# Fitting an antibody to a charged and hydrophobic site on gacHH

This site on the Rho GTPase-activating protein gacHH of Dictyostelium discoideum poses a mixed chemical problem. Arginines, lysines and asparagines lie beside a largely nonpolar helical surface, so a binder must cover hydrophobic side chains while making up for the water it strips from polar ones.

Target sequence: SNKESLPFRRDVIEKVINHLRENSLDTEGIFRLSGNMESVRGIVKSFAHGEPNLSFEVHNISNALKHYLRSLDPPLIPYEFFLMLLDARKNEDAETIRNIFWKIPSDNRVVLTLLVDLMVKISENSNVNKMNSKNLSIVFGPTILKPRTPTLDRMALMTETQLQCGIIQTFIEDFHYIF

Starting antibody Fv: VH: EVQLVESGGDLVQPGGSLRLSCAASGFTFSSYWMNWVRQAPGKGLEWVSFISDDSSVIYYADSVKGRFTISRDNAKKSLYLQMTSLRAEDTAVYYCARGDWEYFDLWGQGTLVTVSS VL: EIVMTQSPATLSVSPGERATLSCRASQSVGSNLAWYQQKPGQAPRRLIYGASTRATGIPARFSGSGSGTEFTLTISSLQSEDFAIYYCQQYYDWPPTFGGGTKVEIK

Structure prediction before any mutation:
């Protein structure tokens, strides 16, 4: 792909997550429904430059965060943890998942904690916003947990995607144990 | 106004291939997760496959894994199901369904696939 | 996968009477349960989601209740257009699964 990677900016991600925490918990389909693509592109640029512009409708902000996280290289969960986490999920081993999380670099852990806490809060209000842990895991699985070298094998990709989503689901459902 | 229209159902022999299409109109197709659901004649509903809005997450029923491929083209507002190695038990009306896997809020009229020797 | 069991398979009811349809899940699905109506030759139509929330445009005579493993669809005063097959569907976990259906027919 010719896509440019974006720099990891902890302070920007924190501001965006805090904004969504205050403004999205009652929003139907948050992170699932699309925003305006031109607005989303502009907001992502503001994230990359370190000055997030949050003066947009909330779906545009949530989509911008999703796109920004997808564009990070390395991803929010560094590449070296990908296979370890997938294996732990395959074995249904939440204790190992917890141990791996705590080996992740501290800046990434803080951001991941804030992001998953937001997902927990959204899922607790799913009667209103329609976004449960399963929905959120579909959105964030391949977004924040990626292999260094993507497989071209369609069956392997499907299996990896299911495990990626499962890890995020575990983070949300076992938040207080893992984080 | 808001609708899904399936096409491509046909009579095929066991082991054959077929490609189903679903055309969406009247809503922002690229914002929705999409599904295929089938119903064998005189039988109940069976979910077949799911694809997320950007195609990054795909699931299949165990009965079709390795034989069916779901895809979408958001620019053309179209959903597809490529079927291969068809079996008699794949005989069904195939529905295109909008929504996430929780609630299918919009359904097409269906297209009939018959697999018979 | 989560098995959904509907009962009865067929329910014979006179117009104006109350119909009660049951759906049981093999494990808890919380409130992640939808109900659909399907008439001959037609696609299913969603009636209820979240176990008890009526979809837009669905008449008030349709009500859903239950959580966990036991769910009920009630039609409080059956109309002639309500004779159809009704399916429950869980969306708690992959794969989404449907019950076998309850056919509601004229007594």
């Amino acid at each position: 792909s010719n896509k440019e990677s974006l720099p990891f900016r902890r302070d920007v991600i924190e501001k965006v997550i805090n904004h969504l925490r205050e403004n999205s918990l009652d929003t139907e389909g948050i992170f699932r429904l699309s925003g305006n693509m031109e607005s989303v592109r502009g907001i992502v640029k503001s994230f990359a430059h370190g000055e997030p512009n949050l003066s947009f409708e909330v779906h545009n902000i949530s989509n911008a965060l999703k796109h920004y996280l997808r564009s990070l290289d390395p991803p929010l969960i560094p590449y070296e943890f990908f296979l370890m986490l997938l294996d732990a999920r395959k074995n249904e081993d939440a204790e190992t998942i917890r141990n791996i999380f705590w080996k992740i670099p501290s800046d990434n852990r803080v951001v991941l904690t804030l992001l998953v806490d937001l997902m927990v809060k959204i899922s607790e209000n799913s009667n209103v916003n329609k976004m449960n842990s399963k929905n959120l895991s579909i959105v964030f699985g391949p977004t924040i947990l990626k292999p260094r070298t993507p497989t071209l094998d369609r069956m392997a990709l499907m299996t990896e995607t299911q495990l990626q989503c499962g890890i995020i689901q575990t983070f949300i459902e076992d938040f207080h144990y893992i984080f | 106004e808001v609708q899904l229209v399936e096409s491509g159902g046909d009579l095929v022999q066991p082991g054959g291939s077929l490609r189903l299409s679903c055309a969406a109109s009247g809503f922002t197709f690229s914002s929705y997760w999409m599904n295929w659901v089938r119903q064998a004649p005189g039988k109940g509903l069976e979910w077949v496959s799911f694809i997320s809005d950007d195609s990054s997450v795909i699931y299949y029923a165990d009965s079709v894994k390795g034989r069916f491929t779901i895809s979408r083209d958001n620019a053309k507002k179209s959903l597809y199901l490529q079927m291969t190695s068809l079996r008699a038990e794949d005989t069904a009306v195939y529905y295109c369904a909008r929504g996430d896997w929780e609630y299918f809020d919009l359904w097409g009229q269906g297209t009939l696939v018959t697999v018979s020797s | 996968e989560i098995v959904m069991t509907q009962s009865p398979a067929t329910l014979s009811v006179s117009p104006g009477e109350r119909a009660t349809l049951s759906c049981r899940a093999s494990q808890s699905v919380g409130s992640n349960l939808a109900w659909y109506q399907q008439k001959p030759g037609q696609a299913p139509r969603r009636l209820i989601y979240g176990a008890s929330t009526r979809a837009t445009g669905i008449p008030a005579r349709f009500s859903g209740s239950g959580s966990g493993t036991e769910f009920t669809l009630t039609i409080s005063s059956l109309q002639s257009e309500d004779f159809a097959i009704y399916y429950c569907q869980q969306y708690y976990d992959w794969p989404p699964t449907f019950g076998g259906g309850t056919k509601v027919e004229i007594k």

All structures and all shifts in binding described here are computed predictions, and none has been checked by experiment. Binder residues carry H: for the heavy chain or L: for the light chain, while target residues have no prefix. Numbering runs sequentially along each chain and follows no antibody scheme.

The starting model serves as the first lead. Its CDR-H2 lies against Ile138, Pro142 and Gln162, and its CDR-H3 meets Arg32, Lys134 and Asn135.

## Design 1

The mutation is threonine in place of H:Val57, a CDR-H2 residue nestled against Ile138, Pro142, Thr161 and Cys165. Predicted binding is weaker, so valine stays. The model finds no reliable placement for this design, leaving no contacts to inspect. Threonine has nearly the shape of valine, and its hydroxyl may be unwelcome in these mostly nonpolar surroundings.

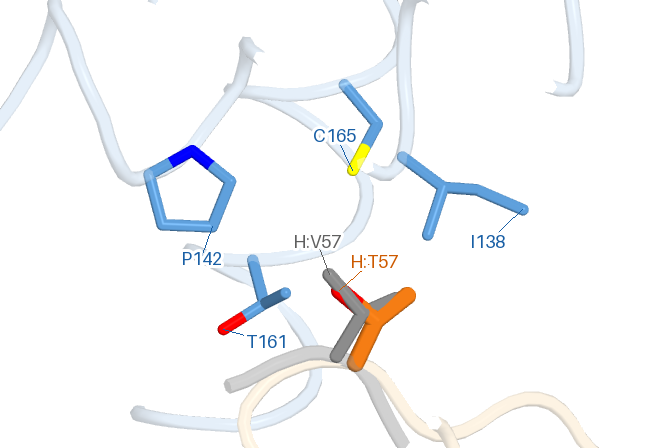
Threonine (orange) in place of H:Val57 (gray), with target residues Ile138, Pro142, Thr161 and Cys165 in blue. In every panel, a dashed line is a polar contact in that particular model; the text goes by what most predictions agree on, which may be fewer bonds.

## Design 2

Aspartate goes in place of both H:Gly99 in CDR-H3 and L:Asn32 in CDR-L1, which only graze Arg32 and Asn132, respectively. The design is predicted to bind more tightly and becomes the current lead.

H:Asp99 makes a salt bridge and a backbone hydrogen bond with Arg32, while L:Asp32 hydrogen-bonds to Asn132. H:Trp101 leaves Lys134 for Glu28, Arg32 and Leu33, and L:Asp93 also loses Lys134. Both carboxylates plausibly suit this polar region, though their contributions cannot be separated.

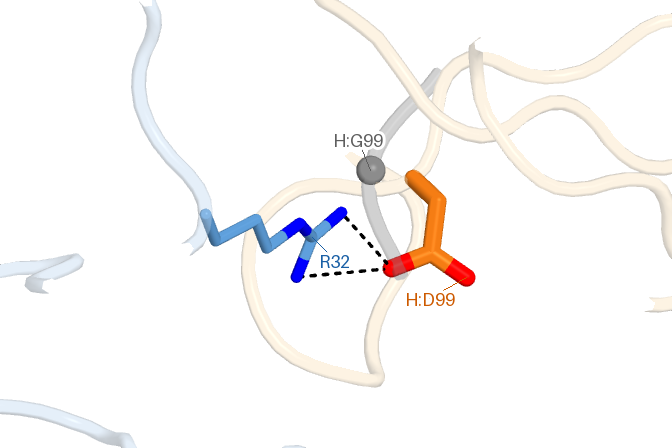
Aspartate in place of H:Gly99, shown with Arg32.

## Design 3

This design has leucine in place of L:Pro96, a CDR-L3 residue with no lasting target contact. It scores slightly below the current lead and is dropped. Leucine also stays clear of the target, although H:Glu102 gains packing and a salt bridge with Lys134. The contacts do not explain the small decline.

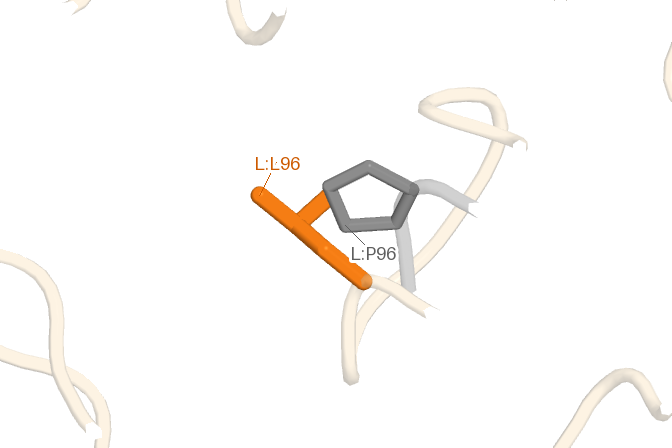
Leucine in place of L:Pro96, with no target residue near enough to draw.

## Design 4

Threonine stands in place of H:Ser31, which hydrogen-bonds to Ser34 from CDR-H1, and glutamate in place of H:Asp100, which now just brushes Arg32 from CDR-H3. Predicted binding is stronger, and both mutations are kept.

H:Thr31 has only marginal contact with Ser34, but H:Glu100 forms a backbone hydrogen bond with Arg32. H:Glu102 adds packing and a salt bridge with Lys134, plus a hydrogen bond to the Asn135 backbone. A better-seated CDR-H3 may outweigh the lost Ser34 bond.

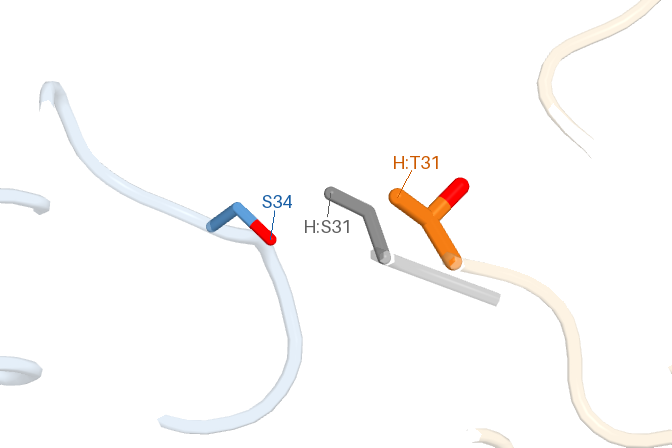
Threonine in place of H:Ser31, shown with Ser34.

## Design 5

Lysine goes in place of H:Glu100, the backbone partner of Arg32. With it come arginine in place of L:Gly30 in CDR-L1 and aspartate in place of L:Gly50 in CDR-L2, where neither glycine engages the target. Predicted binding is essentially unchanged, and the current lead stands.

L:Asp50 forms a salt bridge with Lys130, while neither new basic residue holds a contact. The bridge may offset the loss at Arg32.

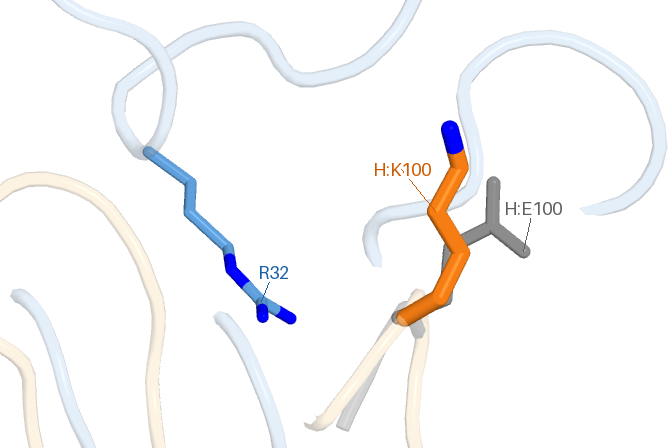
Lysine in place of H:Glu100, shown with Arg32.

## Design 6

Here tyrosine is in place of H:Val57, still packed among Ile138, Pro142, Thr161 and Cys165. The design is predicted to bind far more weakly and is discarded. No dependable bound arrangement emerges. The likely reason is that a phenol ring is too large for the space valine fills.

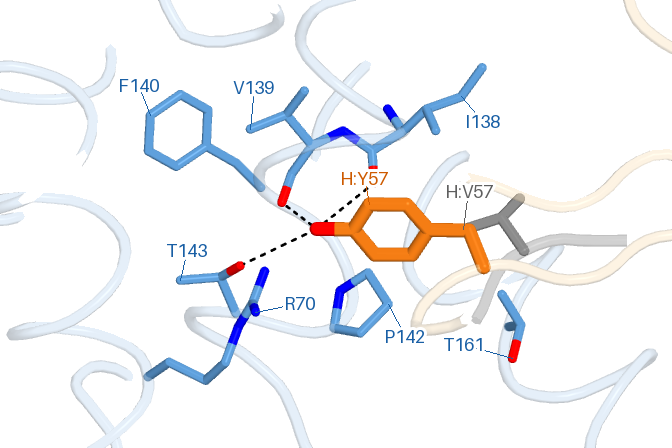
Tyrosine in place of H:Val57, with target residues including Ile138, Val139, Pro142 and Thr161.

## Design 7

The light chain takes lysine in place of L:Gly30, which has no stable contact, and tryptophan in place of L:Tyr91, which skims Asn132 and Lys134 from CDR-L3. The pair scores slightly above the current lead and replaces it.

L:Trp91 rests against Lys134, while L:Lys30 finds no partner. The indole may help by covering the lysine's hydrocarbon stem, though it is not tested alone. The backbone hydrogen bonds linking H:Glu100 to Arg32 and H:Glu102 to Asn135 disappear, perhaps limiting the gain.

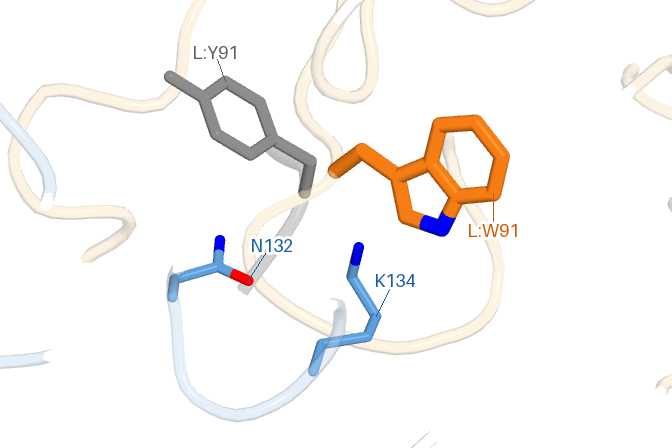
Tryptophan in place of L:Tyr91, shown with Asn132 and Lys134.

## Design 8

CDR-H2 receives histidine in place of H:Ser56, which lies against Pro142, and valine in place of H:Ile58, which lightly touches Met158 and Gln162. Predicted binding is weaker, and neither is retained.

H:His56 now leans on Arg70, H:Val58 on Met158 and H:Lys65 on Met155. However, H:Trp101 loses Leu33, and H:Glu102 loses its hydrogen bonds to Asn132 and Asn135. Repacking around CDR-H2 seems to come at the expense of CDR-H3.

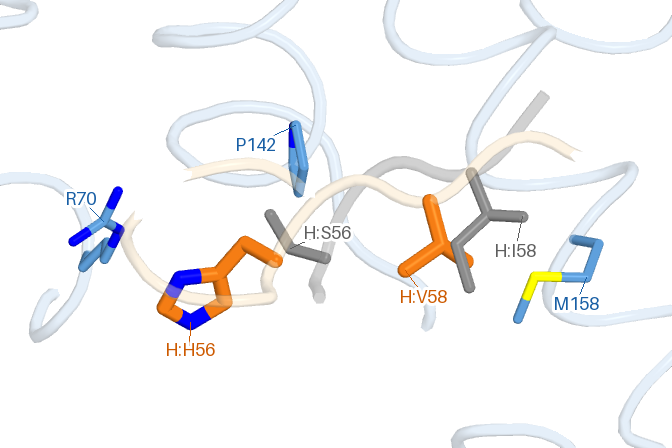
Histidine in place of H:Ser56 and valine in place of H:Ile58, shown with Arg70, Pro142 and Met158.

## Design 9

The mutations are glutamate in place of H:Asp53 in CDR-H2 and asparagine in place of L:Ala34 in CDR-L1. Neither original residue steadily meets the target. The design scores below the current lead and is set aside.

The replacements make no steady contact either. H:Glu100 gains a salt bridge with Arg32 but approaches the like-charged Glu28, and H:Lys65 reaches Met155. H:Trp101 loses Gly29 and Leu33, and H:Glu102 its packing with Lys134. The larger side chains may disturb CDR-H3 indirectly.

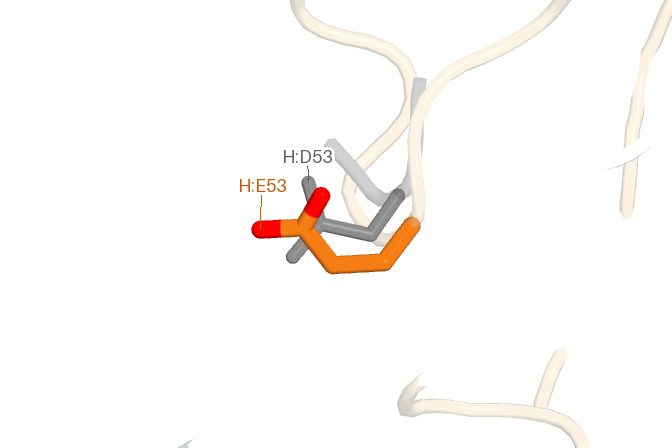
Glutamate in place of H:Asp53, with no target residue within drawing range.

## Design 10

Asparagine is tried in place of H:Thr31, which hardly reaches Ser34. The design scores level with the current lead, so threonine remains. H:Asn31 lies against Leu33 and hydrogen-bonds to Ser34, including its backbone, while H:Lys65 meets Met155. The new bonds may do little more than replace bonds to water.

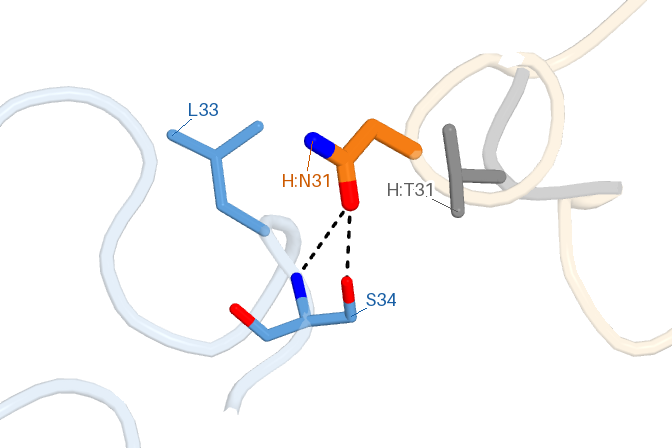
Asparagine in place of H:Thr31, shown with Leu33 and Ser34.

## Design 11

Asparagine in place of H:Thr31, at the fringe of Ser34, is now combined with aspartate in place of L:Gly50, which lacks a target partner. This combination is predicted to bind more tightly and is carried forward.

H:Asn31 hydrogen-bonds to Ser34, and L:Asp50 forms a salt bridge with Lys130. Since the asparagine alone makes little difference, the aspartate probably supplies the gain, by itself or in cooperation with it. In design 5, the accompanying mutations may mask that benefit.

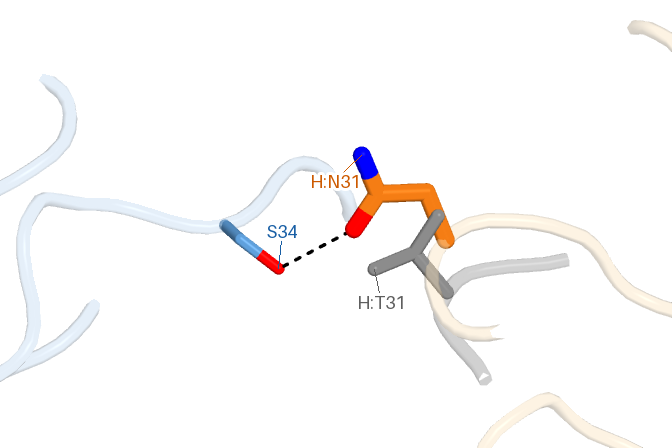
Asparagine in place of H:Thr31, shown with Ser34.

## Design 12

This design puts histidine in place of H:Asn35 in CDR-H1, isoleucine in place of H:Leu106 in CDR-H3 and glutamate in place of L:Asp93 in CDR-L3. None of the old residues maintains a target contact. Predicted binding is about the same, and the mutations are not adopted.

L:Glu93 just brushes Lys134. H:Ser56 packs against Pro142 and L:Trp91 gains a backbone hydrogen bond with Lys134, while H:Glu102 loses its packing on that lysine. These shifts may cancel.

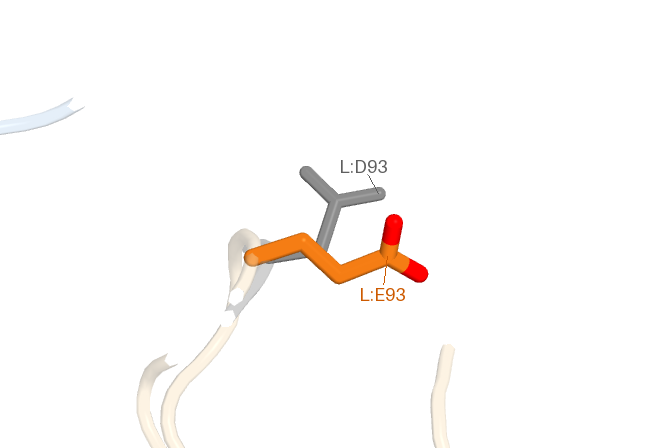
Glutamate in place of L:Asp93, with no target residue close enough to show.

## Design 13

Aspartate goes in place of H:Glu102, which hydrogen-bonds to Asn132 and Asn135 and meets Lys134 through both packing and a salt bridge. Predicted binding is stronger, making this the current lead.

H:Asp102 keeps the hydrogen bonds and the bridge and gives up the packing. No new contact accounts for the gain, but a shorter side chain may lose less conformational freedom when it is fixed in place.

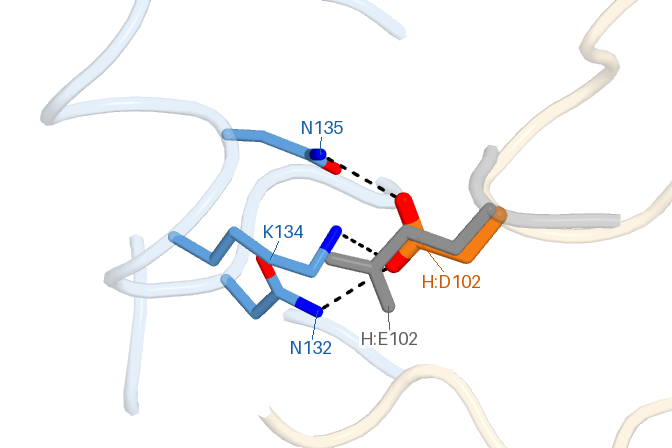
Aspartate in place of H:Glu102, shown with Asn132, Lys134 and Asn135.

## Design 14

Threonine returns in place of H:Asn31, now only grazing Ser34, together with isoleucine in place of H:Leu106, which has no steady contact. Predicted binding hardly moves, and the current lead is retained.

H:Thr31 also grazes Ser34, and H:Ile106 stays off the target. H:Trp33 gains Val139 and H:Asp99 a backbone hydrogen bond with Arg32, while framework residue H:Thr69 loses Arg154. Both mutated positions appear to tolerate modest changes.

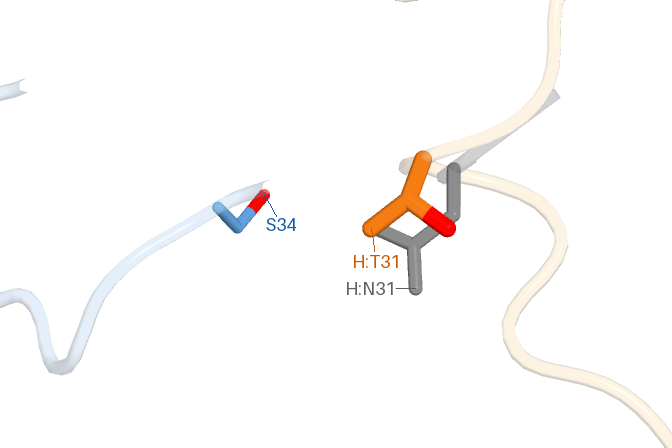
Threonine in place of H:Asn31, shown with Ser34.

## Design 15

The mutation is threonine in place of H:Ser52, a CDR-H2 residue at the edge of Ile138. The design scores on a par with the current lead and is not kept.

Threonine touches Ile138 just as lightly. H:Trp33 gains Val139, H:Asp54 bridges to Arg70 and H:Lys65 meets Met155. Against this, H:Phe50 loses Ile138, H:Thr69 loses Arg154 and H:Asp102 its bond to Asn135, apparently an even trade.

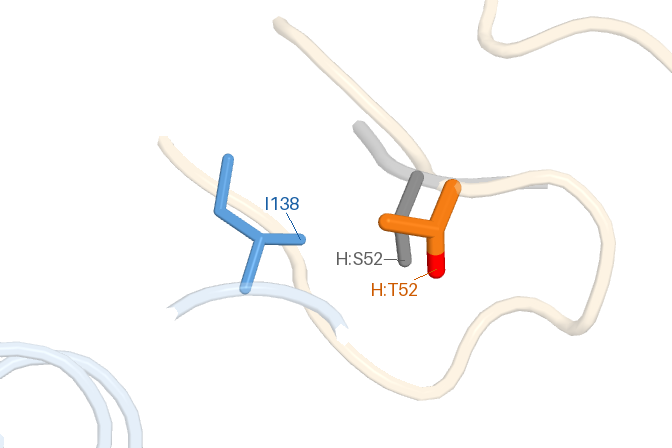
Threonine in place of H:Ser52, shown with Ile138.

## Design 16

Threonine in place of H:Asn31, loosely beside Ser34, is paired with histidine in place of L:Ala34, which does not engage the target. Predicted binding is probably weaker, so the current lead stays.

H:Thr31 skims Arg32 and Ser34, and L:His34 has no stable contact. Contacts with Val139, Arg70 and Pro142 appear, but the H:Asp99 bridge to Arg32, the H:Asp102 bond to Asn135 and the H:Thr69 packing with Arg154 vanish. As in design 9, extra bulk replacing L:Ala34 may unsettle CDR-H3, although neither design isolates it.

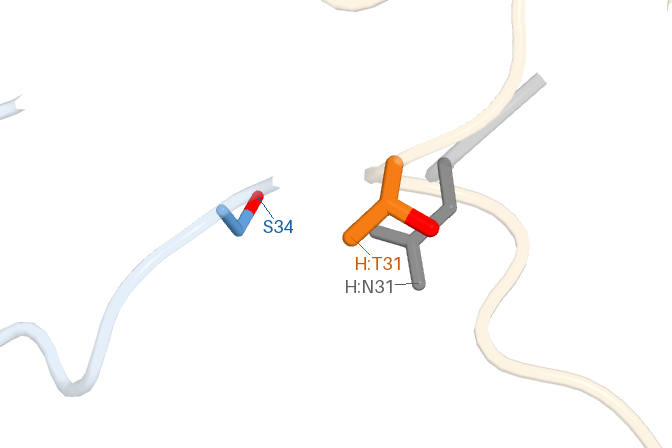
Threonine in place of H:Asn31, drawn alongside Ser34.

## Design 17

The framework takes aspartate in place of H:Gly66, which is in faint contact with Met155. Predicted binding shows no real change, and glycine is kept.

H:Asp66 only brushes Arg154 and Met155, forming no salt bridge. Elsewhere, gains at Leu33, Ser34 and Arg70 accompany losses at Arg154, Asn135 and Lys130. Merely placing an acid near an arginine seems insufficient.

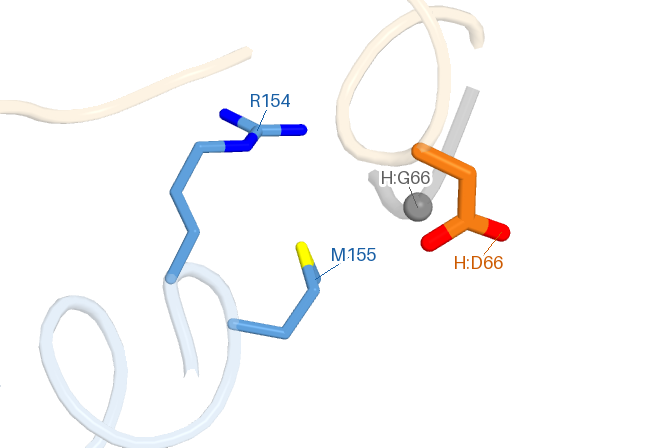
Aspartate in place of H:Gly66, shown with Arg154 and Met155.

## Design 18

Glutamate goes in place of H:Asp99, the salt-bridge partner of Arg32. The design is predicted to bind more tightly and becomes the current lead. H:Glu99 makes the same bridge, so the contacts alone do not explain the improvement. Its extra methylene may let the carboxylate meet the arginine with less strain.

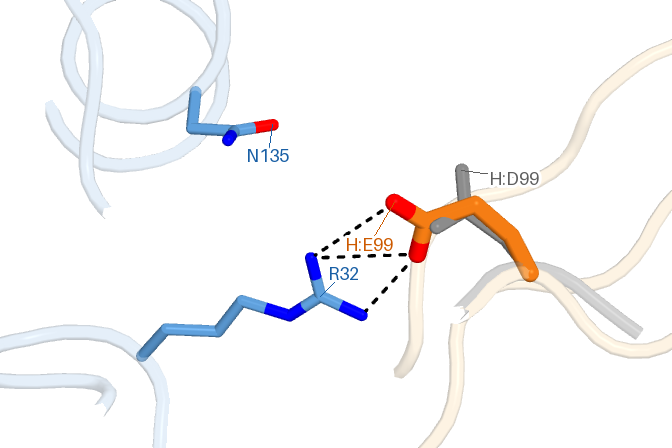
Glutamate in place of H:Asp99, shown with Arg32 and Asn135.

## The resulting antibody

Design 18 is the best overall, with a confidently modelled interface and predicted binding far stronger than at the start. It carries forward H:Asn31, H:Glu99, H:Glu100, H:Asp102, L:Lys30, L:Asp32, L:Asp50 and L:Trp91.

Final sequence: VH: EVQLVESGGDLVQPGGSLRLSCAASGFTFSNYWMNWVRQAPGKGLEWVSFISDDSSVIYYADSVKGRFTISRDNAKKSLYLQMTSLRAEDTAVYYCAREEWDYFDLWGQGTLVTVSS VL: EIVMTQSPATLSVSPGERATLSCRASQSVKSDLAWYQQKPGQAPRRLIYDASTRATGIPARFSGSGSGTEFTLTISSLQSEDFAIYYCQQWYDWPPTFGGGTKVEIK

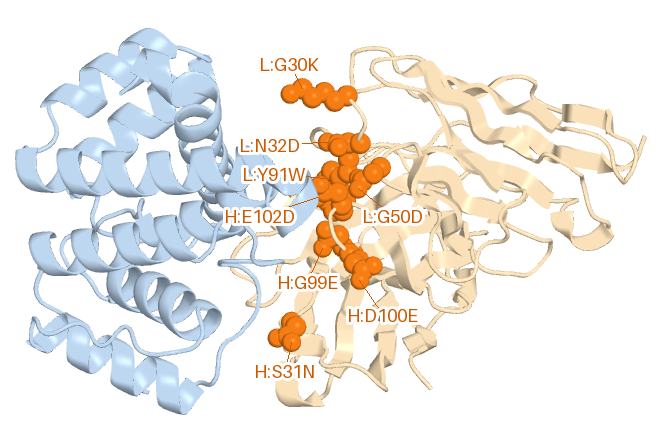
The whole final complex, with the target pale blue, the binder pale orange and side chains that differ from the start as orange spheres.

## What this target wants from a binder

In the polar region, the predictions favor acids of suitable length: glutamate at H:99 for Arg32, and aspartate at H:102 for Lys134 and Asn132. Aspartates at L:32 and L:50 also belong to favored designs, but each arrives with another mutation, and neither is among the final model's main contacts.

Aromatic residues supply much of the modelled packing. H:Trp101 covers Glu28, Gly29, Arg32, Leu33 and Lys130, while L:Trp91 and L:Trp94 lie against Lys134. H:Trp33 and H:Phe50 meet Ile138, H:Tyr59 meets Gln162, and H:Tyr60 meets Met158. At H:57, the predictions favor small, nonpolar valine over both polar threonine and bulky tyrosine. H:31, beside Ser34, accepts either asparagine or threonine.

The predictions argue against replacing H:Val57 with a polar or large residue and, less certainly, against enlarging L:Ala34 or altering H:Ser56 and H:Ile58 together. Added contacts alone do not reliably improve predicted binding. The favored binder preserves the hydrophobic fit of CDR-H2 while CDR-H3 presents well-placed carboxylates to Arg32 and Lys134.